The target is the glycerol-3-phosphate regulon repressor from Pseudomonadota.

Target sequence: MLTSQRKKIILEKLAQDGQVLAKQLSEMFGLSEDTLRRDLRELDSEGLLQRVHGGALPVSPAIGTFAERNGQESAAKRAIAKAAAAMIIPGQVVIIDGGTTSAELVKQLPPTLEATIVTHSPSVAVGLVEHPKVEVILIGGRLYKHSIVSVGAAAVEAMSHIRADIYFMA

Starting binder: MSRYERFLRNLSPEQLAETEAAIRRGAPVMIVLRREPDGRTFVTAIFIDPDGELPTFEGEADEFPN

This is the structural model for those sequences.
């Protein structure tokens, strides 16, 4: 049996059963547990499953819905954002980086916040439109579409002139 | 994670390993930096919360080597 065929069967069984164990796979294929652990490591590195002690789980477990997994990540982002927002003192100059966790941080800011917020993230800047007492400084430049932030020498130079009290990097 | 490396030099080996692992997994991470009156910047908090446990690390400027 080709290794690619074995990996396909492993993924099919994982989807069917909701988990696989290296010992179970070893018995099923008649191969050593070390061989199956290597297969699981390779599949994990490819993003096709998640390794755990003694086996593997689906990237999207059969019991949990995709929405439930996305909701758990969103809850983590909200918890981080809430804790980070509490660190801002009124009157500060604040730099907020890009990313979805930074966008969530903006959502957690009190509407009465008085601060200057500098960002190279259009998403963060747009979110701050709803904060009437926040001065927003959007650093422009070439848009790096992968992470949706301004980059390049002009952006670096503009940032170099900002003396922020606190920086949030996500 | 090279853009963070200059800020992470003063973390303990355990803190650094945990932060790098979370970034590698794509877990939500937020690194918070403060500026001291003398102009130095240091990591004051790192939030890593795949399961709702925060904060992972908080530190002070006088704990960072120059």
């Amino acid at each position: 049996m080709l290794t690619s065929q074995r990996k396909k069967i492993i993924l099919e069984k994982l989807a069917q059963d909701g988990q696989v164990l290296a010992k179970q796979l070893s018995e099923m294929f008649g191969l050593s547990e070390d061989t199956l652990r290597r297969d699981l490591r390779e599949l994990d590195s490819e993003g096709l499953l998640q390794r755990v002690h003694g086996g593997a789980l689906p990237v999207s477990p059969a019991i949990g819905t995709f929405a439930e997994r996305n909701g758990q990540e969103s809850a983590a982002k909200r918890a981080i954002a809430k804790a980070a927002a509490a660190m801002i003192i009124p009157g500060q100059v604040v730099i907020i980086d890009g990313g979805t966790t930074s966008a969530e941080l903006v959502k957690q800011l009190p509407p009465t916040l008085e601060a200057t917020i500098v960002t190279h993230s259009p998403s963060v800047a747009v979110g701050l439109v709803e904060h009437p007492k926040v001065e927003v400084i959007l650093i422009g430049g070439r848009l790096y579409k992968h992470s949706i932030v301004s980059v390049g020498a002009a952006a670096v130079e503009a940032m170099s002139h900002i003396r922020a009290d606190i920086y949030f990097m996500a | 994670m090279s853009r963070y490396e200059r800020f992470l030099r003063n973390l303990s080996p355990e803190q650094l390993a945990e932060t790098e692992a979370a970034i590698r997994r794509g877990a939500p991470v937020m690194i918070v930096l403060r500026r001291e009156p003398d102009g130095r910047t240091f990591v004051t908090a790192i939030f890593i919360d795949p399961d709702g446990e925060l904060p992972t690390f908080e530190g002070e400027a006088d704990e960072f080597p120059n």

Every structure and change in binding described here is a computed prediction, not a measurement.

## Trial 1: Phe47Tyr

Q: The binder's Phe47, in a loop, rests against the target's Ile80, Ala83, Ala84 and Met87. Is predicted binding up, down or flat after Phe47Tyr?

A: Flat. Tyrosine loses Ala84 but covers the rest of this nonpolar patch, so the added hydroxyl seems to matter little. The starting design remains the parent, the best so far, on which each trial builds.

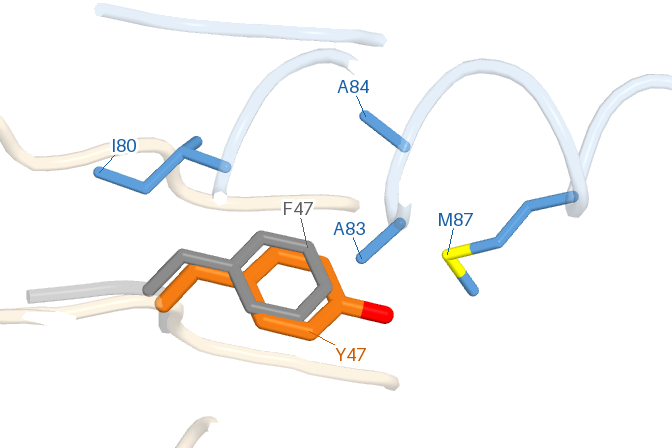
Phe47Tyr beside the target's Ile80, Ala83, Ala84 and Met87, with the old side chain gray, the new one orange and target residues blue. In every panel, a dashed line is a polar contact in that particular model; the text follows the consensus of the predictions, so the two can differ.

## Trial 2: Phe7Met, Arg34Tyr, Arg35Glu

Q: The binder's Phe7 touches the target's Met169, and Arg34 touches its Ile166. Arg35 pairs backbones with the target's Asp165, near the like-charged Arg163. How does modelled affinity compare with the parent's after Phe7Met, Arg34Tyr and Arg35Glu?

A: It falls far short. The binder has no reliably predicted placement, so there are no new contacts to read, and no single swap can be blamed.

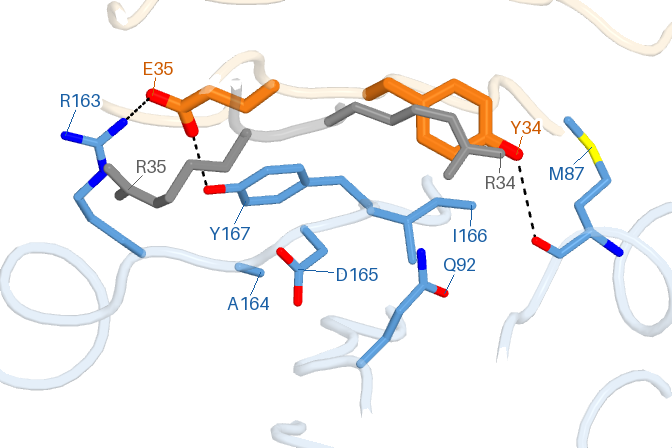
Arg34Tyr and Arg35Glu, with the target's Met87, Gln92 and Arg163 through Tyr167.

## Trial 3: Leu16Gln, Ile31Val, Ile48Val

Q: The binder's Ile31, in its first strand, pairs backbones with the target's Met169, while Leu16 and Ile48 make no lasting contact. With Leu16Gln, Ile31Val and Ile48Val, is the binder predicted to hold on as well?

A: Yes, and even better, so these swaps join the parent. Val31 keeps the pairing, and the other two stay clear of the target. The binder's Tyr4 now lies against the target's Ala170, and Leu33 leaves its Met169. These small changes neither explain the gain nor single out a swap.

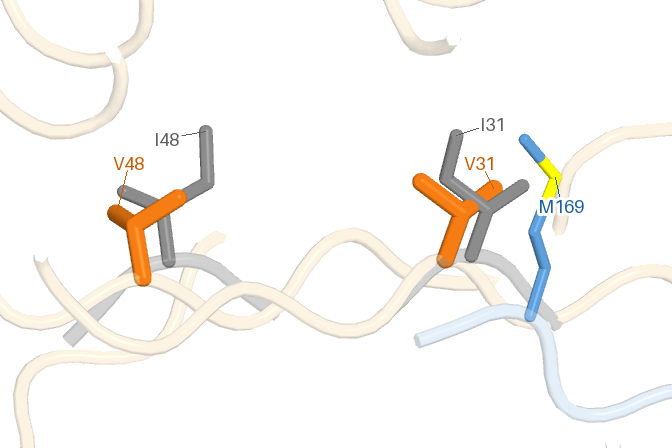
Ile31Val and Ile48Val, with the target's Met169.

## Trial 4: Arg3Ser

Q: The binder's Arg3 forms a salt bridge with the target's Asp97, touches Met169 and hydrogen-bonds to the Ala170 backbone. True or false: Arg3Ser weakens predicted binding?

A: True, and greatly. Serine makes no steady contact, the binder shifts, and its Tyr4 and Phe7 lose their hold on the target's Ala170 and Met169, respectively. Arginine's reach and charge probably anchor this end of the binder.

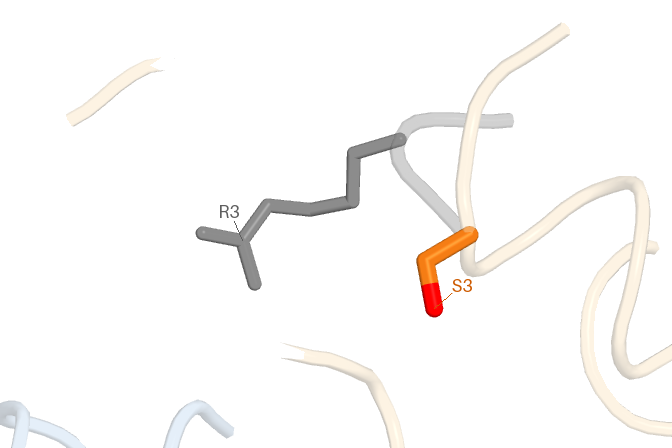
Arg3Ser, with the old binder laid onto the new pose and no target residue close enough to draw.

## Trial 5: Leu54Asn

Q: The binder's Leu54, in a loop, has no lasting target contact in the parent. Does Leu54Asn send computed binding up, down or neither?

A: Neither. Asparagine is equally out of touch, which likely explains why a polar side chain is tolerated. The parent stays.

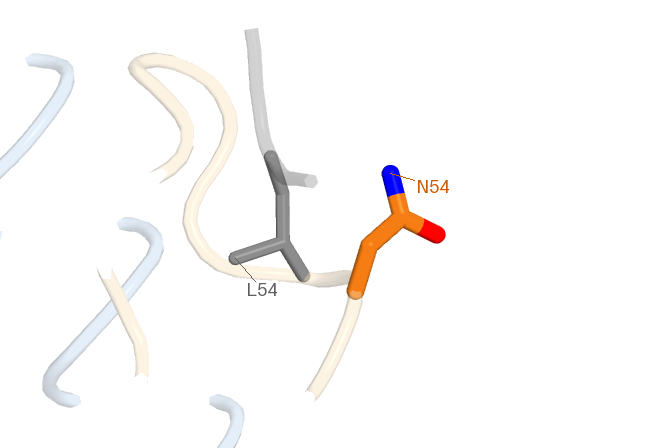
Leu54Asn, with the old binder laid onto the new pose and no target residue near enough to show.

## Trial 6: Asp49Tyr

Q: The binder's loop residue Asp49 only grazes the target's Ala76. How does Asp49Tyr compare with the parent in predicted affinity?

A: It matches closely and is not kept. The ring settles against the target's Gln72 and Ala76, but extra contact evidently need not bring a gain.

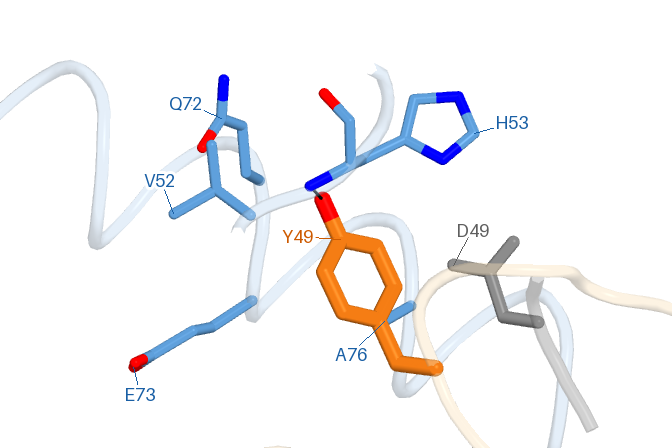
Asp49Tyr, with the target's Val52, His53, Gln72, Glu73 and Ala76.

## Trial 7: Thr41Ile

Q: The binder's Thr41, in its second strand, makes no steady target contact. Does the modelled binder hold on as well with Thr41Ile?

A: Yes, and better, making this the new parent. Isoleucine makes no steady contact either, so the interface offers no explanation. It suits strands and might firm up the binder's own fold.

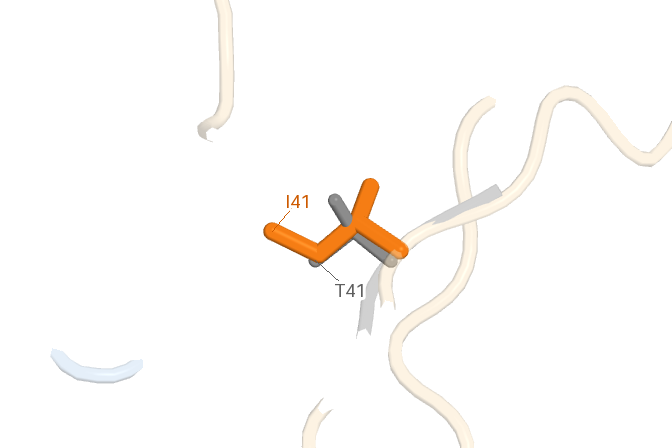
Thr41Ile, with no target residue close enough to draw.

## Trial 8: Val29Phe, Met30Glu, Pro50Tyr

Q: The binder's Val29 brushes the target's Ile80, Met169 and Ala170. Met30 nestles among the target's Ile80, Thr101, Leu105 and Phe168, and Pro50 touches its Ala76. True or false: Val29Phe, Met30Glu and Pro50Tyr together lower predicted affinity?

A: True, by a wide margin. Phe29 reaches the target's Thr101 and Ala170, and Tyr50 its Arg51. Glu30 hydrogen-bonds to the target's Met169 backbone but keeps only Phe168 of the old pocket. A charge in that largely nonpolar site is a plausible cause, though this trial cannot isolate it.

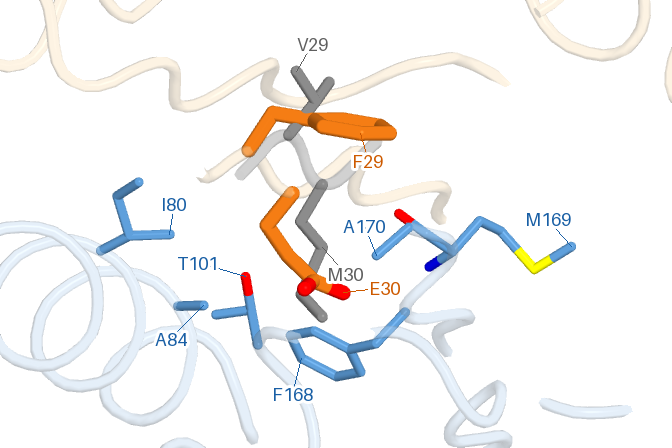
Met30Glu and Val29Phe near the target's Ile80, Thr101, Phe168 and Ala170, with the old binder laid onto the new pose.

## Trial 9: Phe7Trp

Q: The binder's Phe7, in its first helix, leans on the target's Met169. Up, down or flat: predicted binding after Phe7Trp?

A: Down. Tryptophan still touches Met169, while the binder's Arg34 loses a hydrogen bond to the target's Met87 backbone. The larger ring may fit less well, but the contacts leave the cause unclear.

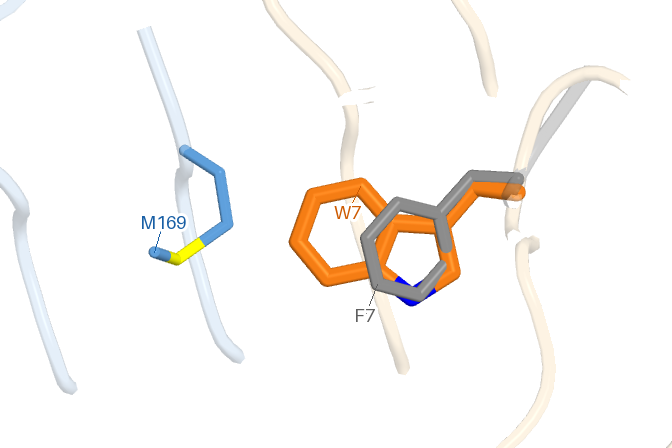
Phe7Trp beside the target's Met169, with the old binder laid onto the new pose.

## Trial 10: Leu33Ala

Q: The binder's Leu33 pairs backbones with the target's Tyr167 and packs against it. Where does Leu33Ala stand against the parent in computed affinity?

A: It falls short. Alanine keeps the pairing and the packing, though the binder's Tyr4 loses its hydrogen bond to the target's Ala170. Alanine favors strands less than leucine does and may support this one poorly.

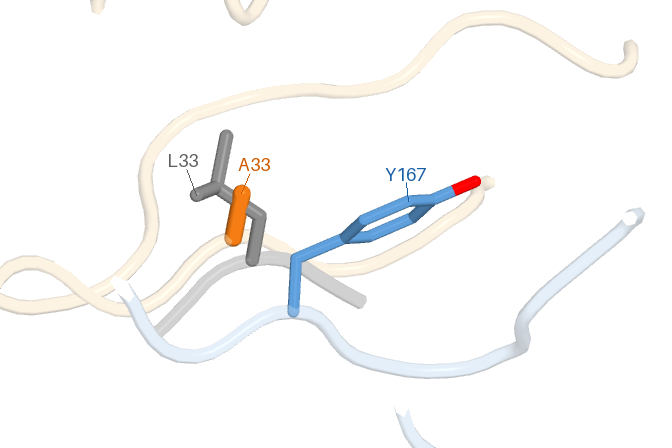
Leu33Ala beside the target's Tyr167.

## Trial 11: Tyr4Val

Q: The binder's Tyr4, in the first helix, covers the target's Met169 and Ala170 and hydrogen-bonds to the Ala170 backbone. Is the predicted hold as good with Tyr4Val?

A: No, it is weaker. Valine touches only Met169, and the binder's Arg3 also loses its hydrogen bond to Ala170. Valine is probably too short to cover this spot.

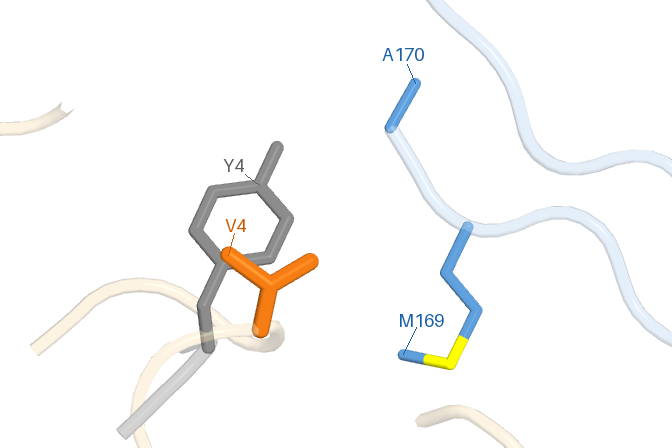
Tyr4Val beside the target's Met169 and Ala170, with the old binder laid onto the new pose.

## Trial 12: Arg3Trp

Q: The binder's Arg3 engages the target's Asp97, Met169 and Ala170. True or false: Arg3Trp is predicted to bind less well than the parent?

A: True, far less well. Tryptophan finds no lasting contact, and the binder's Tyr4 and Phe7 again loosen. With both a small and a bulky replacement faring badly, the positive charge facing Asp97 looks important.

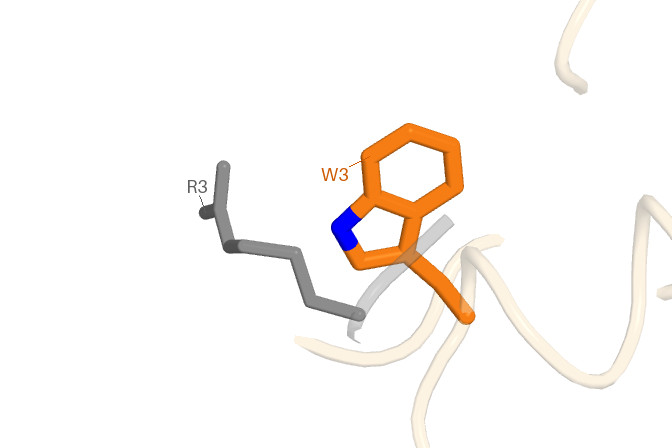
Arg3Trp, with the old binder laid onto the new pose and no target residue within drawing range.

## Trial 13: Tyr4Leu

Q: The binder's Tyr4 lies on the target's Met169 and Ala170, with a hydrogen bond to the latter. Is modelled binding up, down or flat after Tyr4Leu?

A: Flat, so the parent stays. Leucine gives up the hydrogen bond but, unlike valine, still covers Met169 and Ala170, suggesting that nonpolar reach is what counts. The binder's Arg34 also loses its bond to the target's Met87, apparently at little cost.

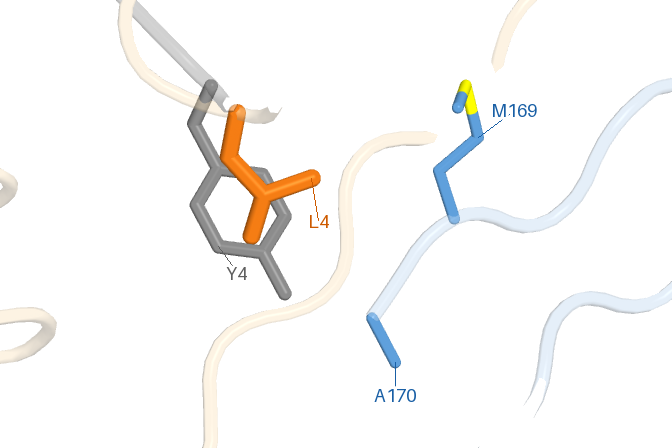
Tyr4Leu beside the target's Met169 and Ala170, with the old binder laid onto the new pose.

## Trial 14: Met30Gln

Q: The binder's Met30, in the first strand, fills the space among the target's Ile80, Thr101, Leu105 and Phe168. How does predicted affinity with Met30Gln compare with the parent's?

A: It is far lower. Glutamine keeps Ile80 and Phe168 and hydrogen-bonds to the target's Met169 backbone, but loses Thr101 and Leu105. It is uncharged and close to methionine in size, so polarity alone seems costly here, which fits the Glu30 result too.

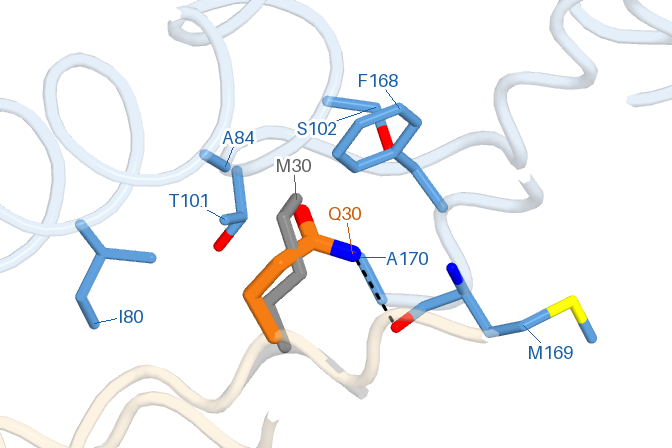
Met30Gln, with the target's Ile80, Thr101, Phe168 and Met169 among the residues shown.

## Trial 15: Asn66Gln

Q: The binder's C-terminal Asn66 has no steady target contact. With Asn66Gln, is the binder expected to hold on as well?

A: Yes, about as well, and the parent is unchanged. Glutamine just brushes the target's Val156. Elsewhere, salt bridges appear from the binder's Glu18 to the target's Arg41 and Arg51, and from the binder's Arg25 to the target's Asp44, with no evident benefit.

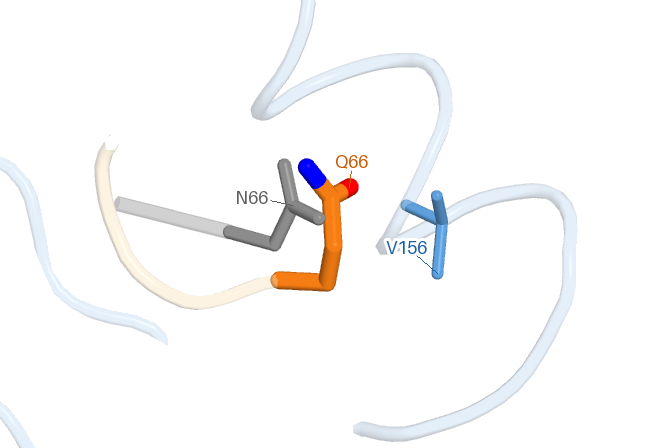
Asn66Gln near the target's Val156.

## Trial 16: Tyr4Pro, Pro50Ile, Asn66Glu

Q: The binder's Tyr4 covers the target's Met169 and Ala170, Pro50 touches its Ala76, and Asn66 lacks a steady partner. True or false: Tyr4Pro, Pro50Ile and Asn66Glu together reduce computed binding?

A: True. Pro4 only skims the target's Ala170, Glu66 skims its Arg163, and Ile50 makes no lasting contact. Lost coverage at position 4 would echo the valine result, but the other swaps may contribute.

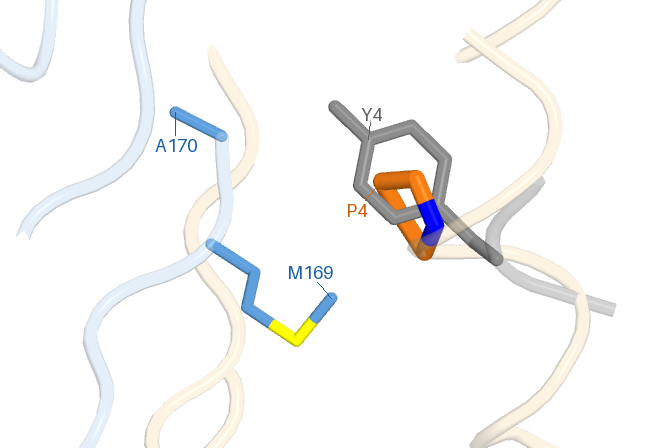
Tyr4Pro beside the target's Met169 and Ala170.

## Trial 17: Leu33Val

Q: The binder's Leu33 meets the target's Tyr167 through both backbone pairing and packing. Up, down or flat: predicted binding after Leu33Val?

A: Up, by a lot, and this becomes the parent. Valine keeps the pairing but stops packing on Tyr167. The binder shifts, bringing its Ile46 onto the target's Ile80 and Ala84, and its Arg34 onto the target's Ile166. Since alanine did worse, shrinking the side chain is not enough. Valine's branched, strand-favoring shape may steady the strand and let the binder seat better.

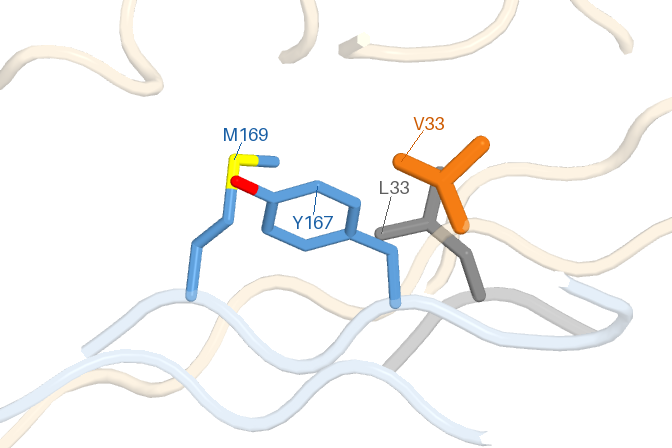
Leu33Val near the target's Tyr167 and Met169, with the old binder laid onto the new pose.

## Trial 18: Arg25Asn

Q: The binder's Arg25, in its second helix, forms a salt bridge with the target's Asp44, touches Gln50 and sits near the like-charged Arg51. How does Arg25Asn compare with the parent in modelled affinity?

A: It is a close match and is not kept. Asparagine retains only Gln50, so the lost attraction and the relieved repulsion may roughly cancel.

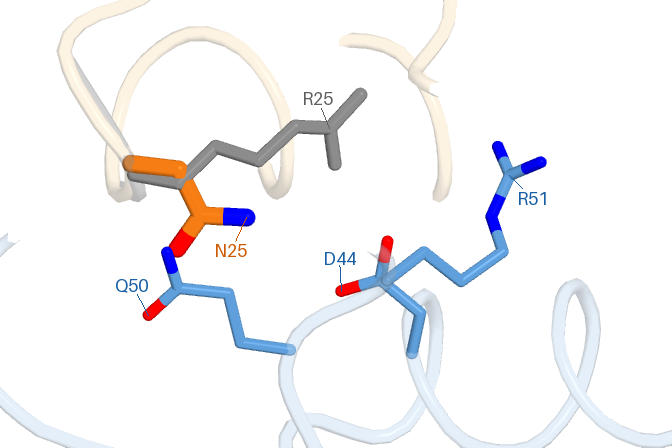
Arg25Asn, with the target's Asp44, Gln50 and Arg51.

## What this target wants from a binder

The best design carries Leu16Gln, Ile31Val, Leu33Val, Thr41Ile and Ile48Val. It is predicted to bind far better than the start, with a confidently modelled interface.

Final binder: MSRYERFLRNLSPEQQAETEAAIRRGAPVMVVVRREPDGRIFVTAIFVDPDGELPTFEGEADEFPN

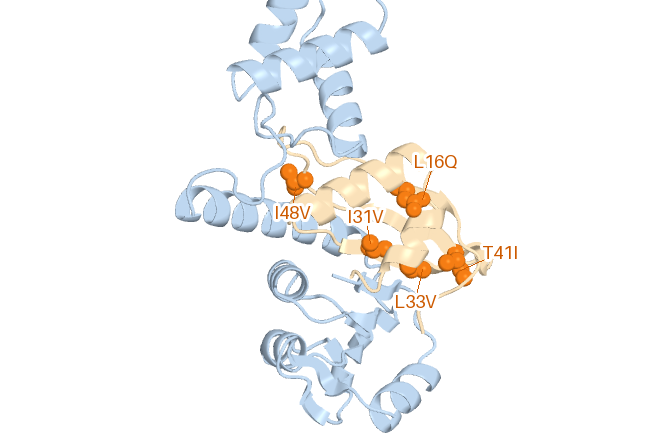
The final complex, with the target pale blue, the binder pale orange and side chains that differ from the start as orange spheres.

The predictions favor a binder strand whose residues 31, 33 and 35 pair backbones with the target's Met169, Tyr167 and Asp165. At binder position 33, valine does best, ahead of leucine and then alanine. Position 30 favors nonpolar methionine in the pocket of the target's Ile80, Thr101, Leu105 and Phe168. Beside it, the binder's Val32 and Ile46 cover more nonpolar surface, though neither was varied.

Near the binder's N-terminus, the predictions favor arginine at 3, facing the target's Asp97. Position 4 suits tyrosine or leucine, long enough to cover the target's Met169 and Ala170, and position 7 suits phenylalanine over tryptophan. Isoleucine at 41 also helps, without steady target contact.

The predictions argue against replacing the binder's Arg3, placing a polar side chain at 30, or cutting back to valine at 4 or alanine at 33. The single swaps tried at binder positions 25, 47, 49, 54 and 66 change little, even when they add contacts.